Fitting a nanobody to the toxin RelE

A patch of greasy and aromatic side chains ringed by polar and charged ones poses a double problem: a binder must cover the nonpolar surface closely while leaving the surrounding groups in water or giving them partners. The site studied here, formed by helices and a strand of the addiction module toxin RelE from an unclassified Bacteroides, was of this kind. The binder was a 126-residue nanobody. Every structure and binding outcome described here came from computational prediction, and none was measured.

Target sequence: MIRRIIFHKHHFLEFYQNLDSEVQEKIEYVFYIIRNSEIIPSKFFKSLEGAEGLYEIRIQFSNNIFRIFCFFDEDHIVILLHGLQKKSQKLLKKEIIKAAYLRQEYYREKGIKKS

Starting nanobody sequence: QVQLQESGGGLVQAGGSLTLSCAVSGLTSNKYFIGWFRQAPGKEREFVAAIFLGLSVTYYTDSVKGRFTISRDNAKNTVFLQMNSLKPEDTAVYYCAATNPSKTTRQDRPEDYDYWGQGTQVTVSS

The two are predicted to dock like this:
Amino acid sequence: MIRRIIFHKHHFLEFYQNLDSEVQEKIEYVFYIIRNSEIIPSKFFKSLEGAEGLYEIRIQFSNNIFRIFCFFDEDHIVILLHGLQKKSQKLLKKEIIKAAYLRQEYYREKGIKKS
Amino acid sequence: QVQLQESGGGLVQAGGSLTLSCAVSGLTSNKYFIGWFRQAPGKEREFVAAIFLGLSVTYYTDSVKGRFTISRDNAKNTVFLQMNSLKPEDTAVYYCAATNPSKTTRQDRPEDYDYWGQGTQVTVSS
């Protein structure tokens, strides 16, 4: 294992728990690759255009692509939120704005905690 | 019914290492947090580390980051706590616990865990 994955709050976990088991297994596989691969294949992991430091984990299932918004904090990948790729550009921008807000919330909370 | 059994506790010198095991049975899915908590005499139980089984997402309290590692062995339904660079302040009874989280569940709160083991003593001498 060369990367750790953590959740920021329960946004993604609530989404994940309501998915069909086949989709859950696909997400588990992609997370395994991200934790263990020296280079993450770009089909699973891409930087977000226009959103510095934000990334998406991409999960293909059926005719949908699930996107999981995240960022790096040292050796951790912090999972923020999910979204679907087949949304309009307006909805995609809204999801990215929400993900950026959640990242700021993460850093605000981290700055309060003692190390 | 979910049952947890800790093992691997003992006496160790400061700077040493110890691996705790939590044997877990009765889980209905992989949608559980398994957490390690510890309690020193006269203190409340405090959070040490947790793992969400389905995704192997891990959490640590600040005082153990970089020294402790939580992991799992899917083949044996066992969760491990590898403890390195042990200090006298790590001395406590260590408990593993499980919960199927809801919207309000926090992985670092003992009151949010439904199932508990009986504990294993870890003593770190100087």

Residues are numbered sequentially along each chain, without an antibody numbering scheme. In the starting model, the nanobody's CDR2 loop laid Phe52, Leu55, Val57 and Tyr59 against the target, and its Thr58 made a backbone hydrogen bond with target strand residue Ile5. From CDR1, Asn30 hydrogen-bonded to target Glu28, Lys31 rested on target Tyr16 and Gln24, and Phe33 touched target Leu13. Each step altered the nanobody and was compared with the parent sequence, meaning the best design up to that point.

Step 1. Leu55Tyr, in CDR2, was predicted to destabilize the complex severely. The leucine had nestled among target Phe7, Phe12, Tyr16, Ile27, Glu28 and Phe31, while its backbone hydrogen-bonded to target Arg35. With tyrosine, the nanobody could not be placed reliably on the target. A long, rigid ring tipped with a hydroxyl probably fitted poorly in this largely nonpolar pocket. The change was dropped.

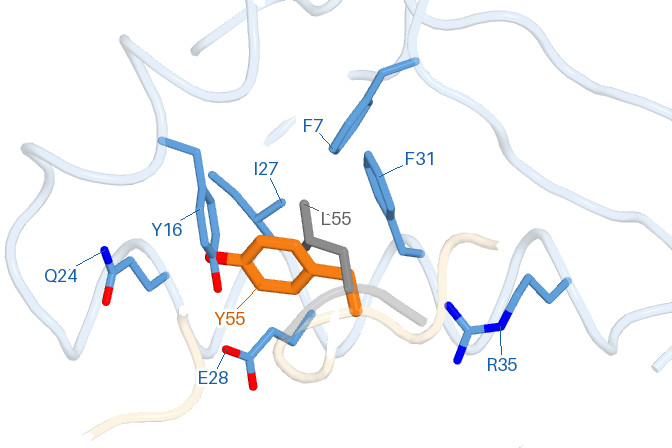
Leu55Tyr, laid onto the parent's pose near target Phe7, Tyr16, Ile27 and Phe31, with the old side chain gray, the new one orange and target residues blue. These views use one predicted model apiece and draw its polar contacts as dashes; the text counts only contacts that most of the models share.

Step 2. A large loss of affinity was expected from Gly54Leu, one position earlier in the loop. The glycine had only grazed target Tyr16 and Glu28, and the variant had no dependable binding geometry. Light contact need not mean spare room, and a branched side chain may have crowded those two residues. Glycine stayed.

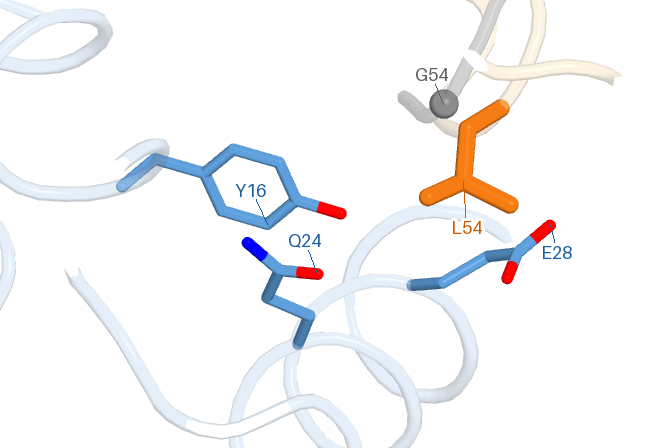
Gly54Leu beside target Tyr16, Gln24 and Glu28.

Step 3. Leu55Ala was predicted to destabilize the complex, and the parent sequence was kept. No trustworthy arrangement replaced the leucine's contacts with target Phe7, Ile27, Phe31 and their neighbors. Alanine is nonpolar but offers only a methyl group, so it presumably left much of the pocket empty.

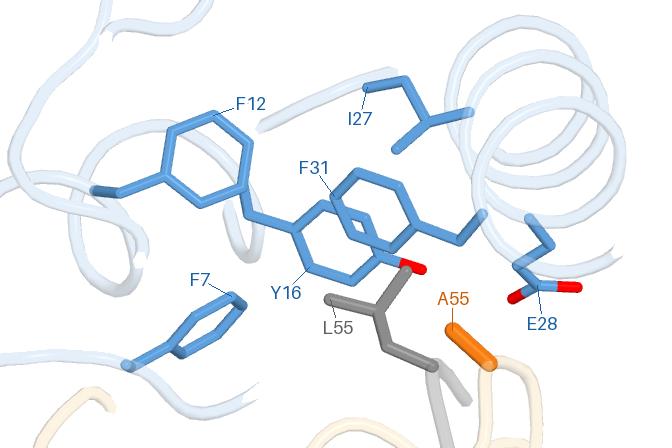
Leu55Ala among target Phe7, Phe12, Tyr16, Ile27 and Phe31.

Step 4. Together, Leu55Phe and the CDR3 change Arg106Asp were expected to reduce affinity sharply. The first put a flat ring in the leucine's pocket, and the second reversed the charge of a residue that had brushed target His10. The resulting model was too uncertain to show new contacts. A poor fit of the ring would agree with the tyrosine result, but the two effects could not be separated. Neither change was kept.

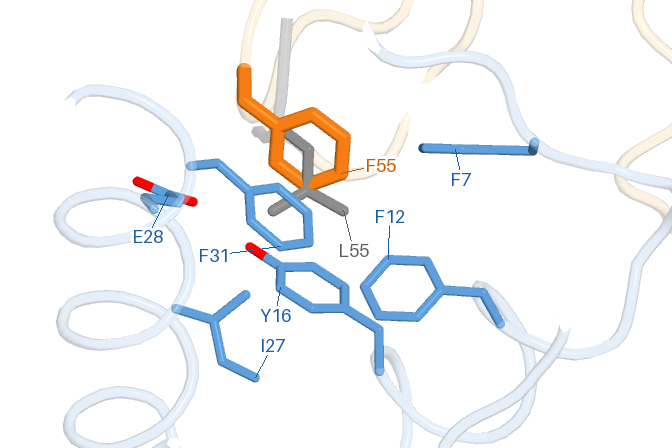
Leu55Phe with target Phe7, Tyr16, Ile27 and Phe31 around it.

Step 5. Gly54His with Lys103Tyr was predicted to destabilize the complex and was set aside. The nanobody's Lys103, in CDR3, had made no lasting contact with the target, and the variant's position was unresolved. Histidine may have been too bulky beside target Tyr16 and Glu28, as leucine seemed to be, although the tyrosine could also have contributed.

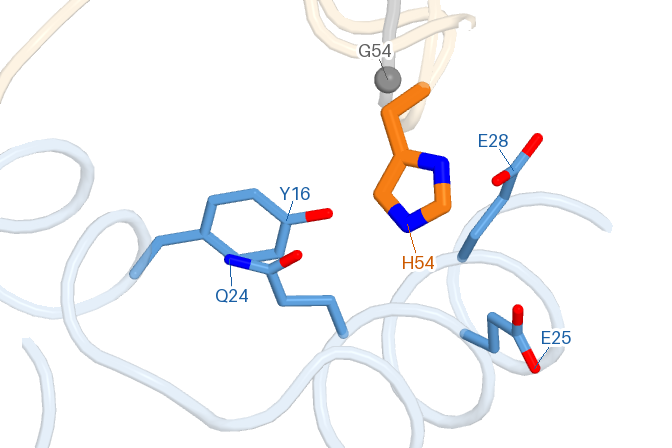
Gly54His near target Tyr16, Gln24, Glu25 and Glu28.

Step 6. Lower affinity was expected for Phe52Tyr combined with Lys103Phe. The nanobody's Phe52 had lain against target Leu13 and Tyr16, whereas the variant settled into no convincing pose. An added hydroxyl is costly if buried without a partner, which could have mattered here, but the new ring at position 103 was not tested alone. The parent sequence stood.

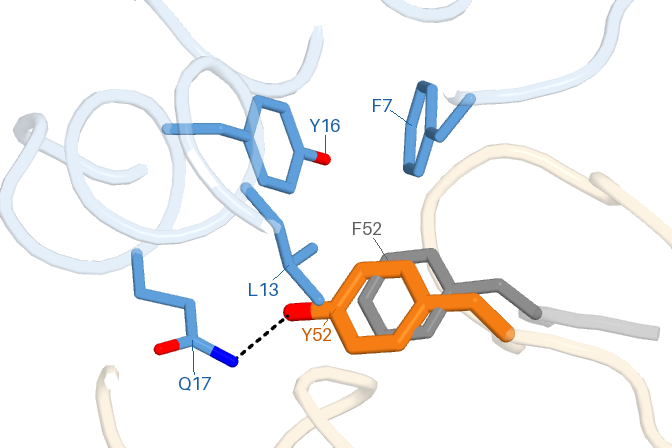
Phe52Tyr beside target Phe7, Leu13, Tyr16 and Gln17.

Step 7. Phe33Trp and Leu55Tyr were jointly predicted to destabilize the complex greatly, and both were discarded. The first enlarged the CDR1 ring that had touched target Leu13, and the second again replaced the pocket leucine. No reliable contacts emerged for either. Since Leu55Tyr alone had been very unfavorable, this step said little about tryptophan.

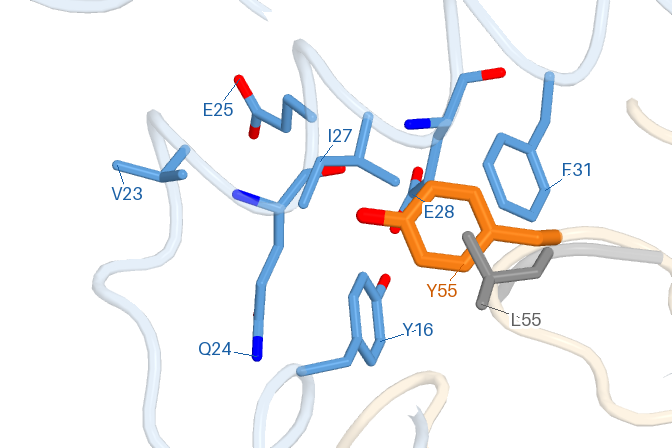
Leu55Tyr, superimposed on the parent's pose, near target Tyr16, Ile27, Glu28 and Phe31.

Step 8. Gly54Asp was expected to reduce affinity, so the glycine remained. Its slight contact with target Tyr16 and Glu28 gave way to an uncertain placement of the whole nanobody. Aspartate would bring a negative charge close to that of Glu28, so repulsion may have added to the cost of extra bulk.

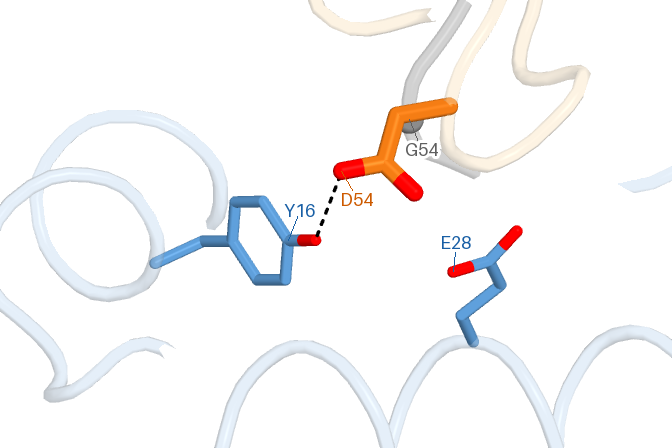
Gly54Asp next to target Tyr16 and Glu28.

Step 9. The CDR2 pair Phe52Leu and Val57Ile was predicted to destabilize the complex and was not retained. Phe52 had covered target Leu13 and Tyr16, and Val57 had rested on the target strand at Ile5, Ile6 and Phe7. The variant yielded no credible docking. Both replacements were still nonpolar, which suggested that shape mattered at one or both positions.

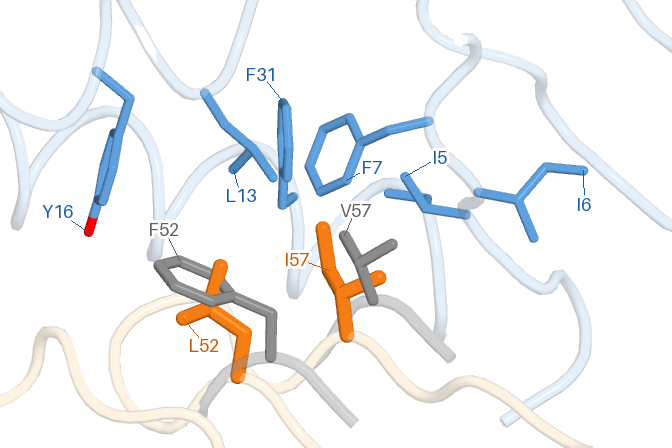
Phe52Leu and Val57Ile with target Ile5, Ile6, Phe7, Leu13 and Tyr16.

Step 10. With Leu55Lys and Ser56Thr, affinity was expected to fall steeply. The serine had just reached target Arg35, and neither new residue could be located with confidence. Lysine would either bury a charge in the leucine's pocket or turn away and leave it unfilled. That seemed the likelier cause, though the threonine's effect was not isolated. Both changes were abandoned.

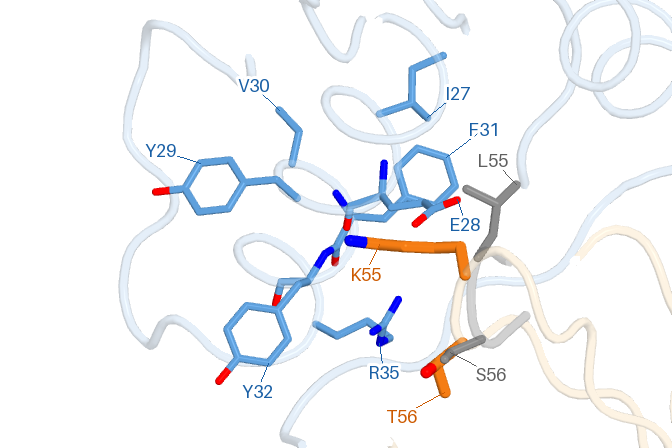
Leu55Lys and Ser56Thr, laid onto the parent's pose, near target Ile27, Glu28, Phe31 and Arg35.

Step 11. Asn100Gln, in CDR3, was predicted to leave the stability of the complex essentially unchanged. Neither amide side chain held a persistent contact with the target, which probably explained why the extra methylene mattered so little. The neighboring nanobody residue, Pro101, gained a backbone hydrogen bond to target Gln17, but with no clear overall benefit the parent sequence was kept.

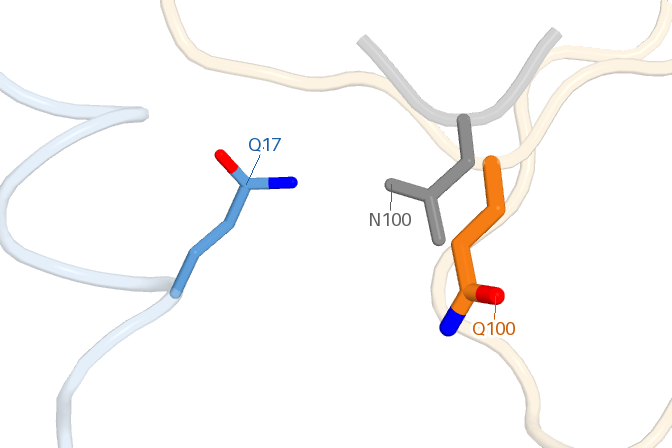
Asn100Gln shown with target Gln17.

Step 12. Leu55Ser was predicted to destabilize the complex markedly and was dropped. The leucine's contacts with target Phe7, Phe12, Ile27 and Phe31 had no dependable counterpart in the variant. Serine is both small and polar, and it fared worse than alanine, consistent with a pocket that needed nonpolar character as well as the right volume.

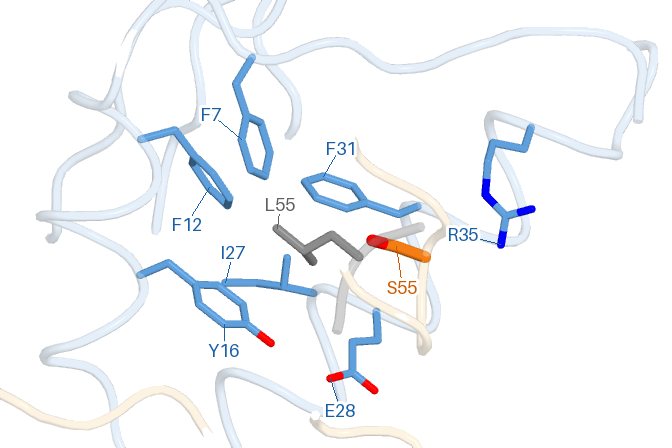
Leu55Ser among target Phe7, Phe12, Tyr16, Ile27 and Phe31.

Step 13. Pro101Ile was expected to enhance affinity greatly. Where proline had merely skimmed target Gln17, isoleucine lay against target Leu13, Tyr16 and Gln17 and made a backbone hydrogen bond to Gln17. Farther along CDR3, Thr105 came to rest on target Leu13 and Gln17, and Arg106 hydrogen-bonded to target His10. The branched hydrocarbon probably covered more of the target helix, and removing proline's constraint may have let the loop settle against it. A backbone bond to Gln17 had also appeared in step 11 with no clear gain, so it was unlikely to be the whole explanation. This variant became the parent sequence.

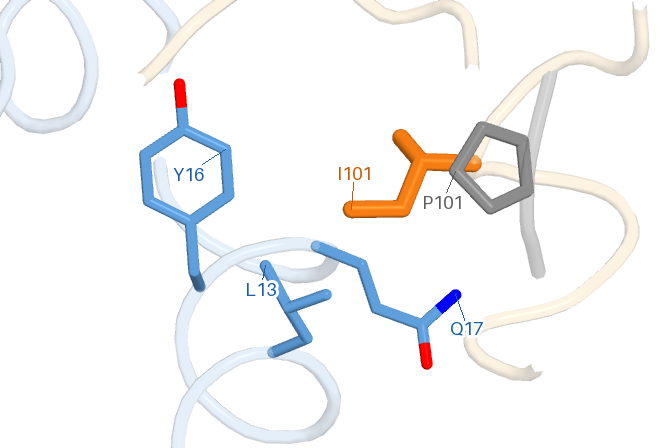
Pro101Ile against target Leu13, Tyr16 and Gln17, with the old binder laid onto the new pose.

Step 14. Relative to that new parent sequence, Ile101Phe with Ser102Arg was predicted to destabilize the complex substantially. Phenylalanine kept the isoleucine's contacts with target Leu13, Tyr16 and Gln17, including the backbone hydrogen bond, and arginine touched Gln17 as lightly as serine had. The nanobody's Tyr59 even regained contact with target Phe7. These contacts did not explain the loss, and neither change could be singled out. Ile101 and Ser102 stayed.

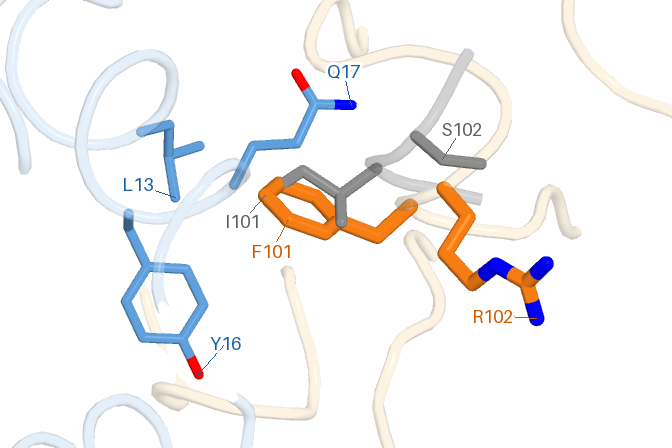
Ile101Phe and Ser102Arg beside target Leu13, Tyr16 and Gln17.

Step 15. Gly54Ser together with Arg106Tyr was expected to enhance affinity. Serine turned the glycine's faint contacts into a hydrogen bond with target Tyr16 and close contact with target Glu28. Tyrosine still lay against target His10, though without the arginine's hydrogen bond. Elsewhere in the nanobody, Ser56 settled against target Arg35, and Ile101 lost contact with target Tyr16. A small, uncharged hydroxyl plausibly fitted where leucine, histidine and aspartate had not, and an aromatic ring can pair well with histidine. The credit could not be divided, and both changes were carried forward.

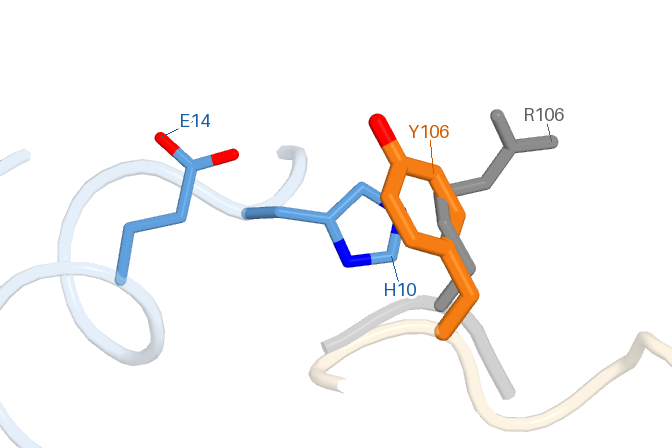
Arg106Tyr near target His10 and Glu14.

The best design overall carried Gly54Ser, Pro101Ile and Arg106Tyr, and was predicted to form a far more stable complex than the starting nanobody, with a confidently modelled interface.

Final nanobody sequence: QVQLQESGGGLVQAGGSLTLSCAVSGLTSNKYFIGWFRQAPGKEREFVAAIFLSLSVTYYTDSVKGRFTISRDNAKNTVFLQMNSLKPEDTAVYYCAATNISKTTYQDRPEDYDYWGQGTQVTVSS

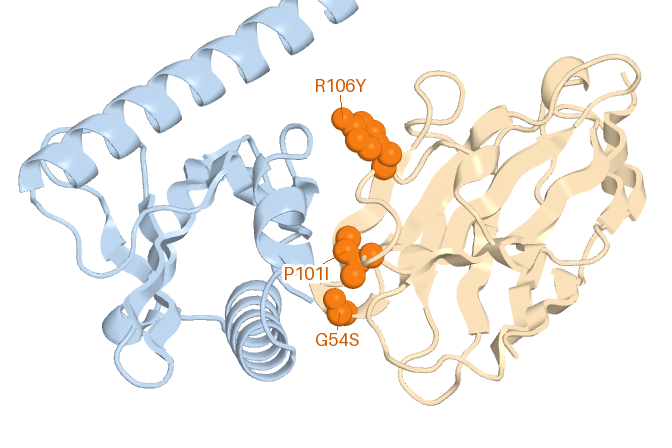
The whole final complex, with the target pale blue, the nanobody pale orange and the side chains that differ from the start as orange spheres.

Taken together, the predictions favored a binder that gripped this target in two places. In CDR2, position 55 called for a medium-sized aliphatic side chain among target Phe7, Tyr16, Ile27 and Phe31, and every design with a smaller, aromatic or charged replacement for leucine fared worse. Position 54 suited a very small residue, with serine able to hydrogen-bond to target Tyr16, and was no place for bulk or negative charge. Phe33, Phe52 and Val57 supplied the surrounding nonpolar contacts, and the predictions gave no reason to alter them, although they were changed only in combinations.

In CDR3, the predictions strongly favored isoleucine over proline at position 101, against target Leu13 and Gln17, and disfavored phenylalanine there when paired with Arg102. Thr105 and Tyr106 extended this contact to target His10. Around the rim, the final model paired the nanobody's Asn30 and Lys31 with target Glu28, its Thr58 with target Arg4, and its Asp62 with target Lys113, though the nanobody's Lys65 left a like charge close to Lys113. Overall, the predictions favored closely fitting aliphatic side chains at 55 and 101, polar partners at the edge, and no crowding at the tip of CDR2.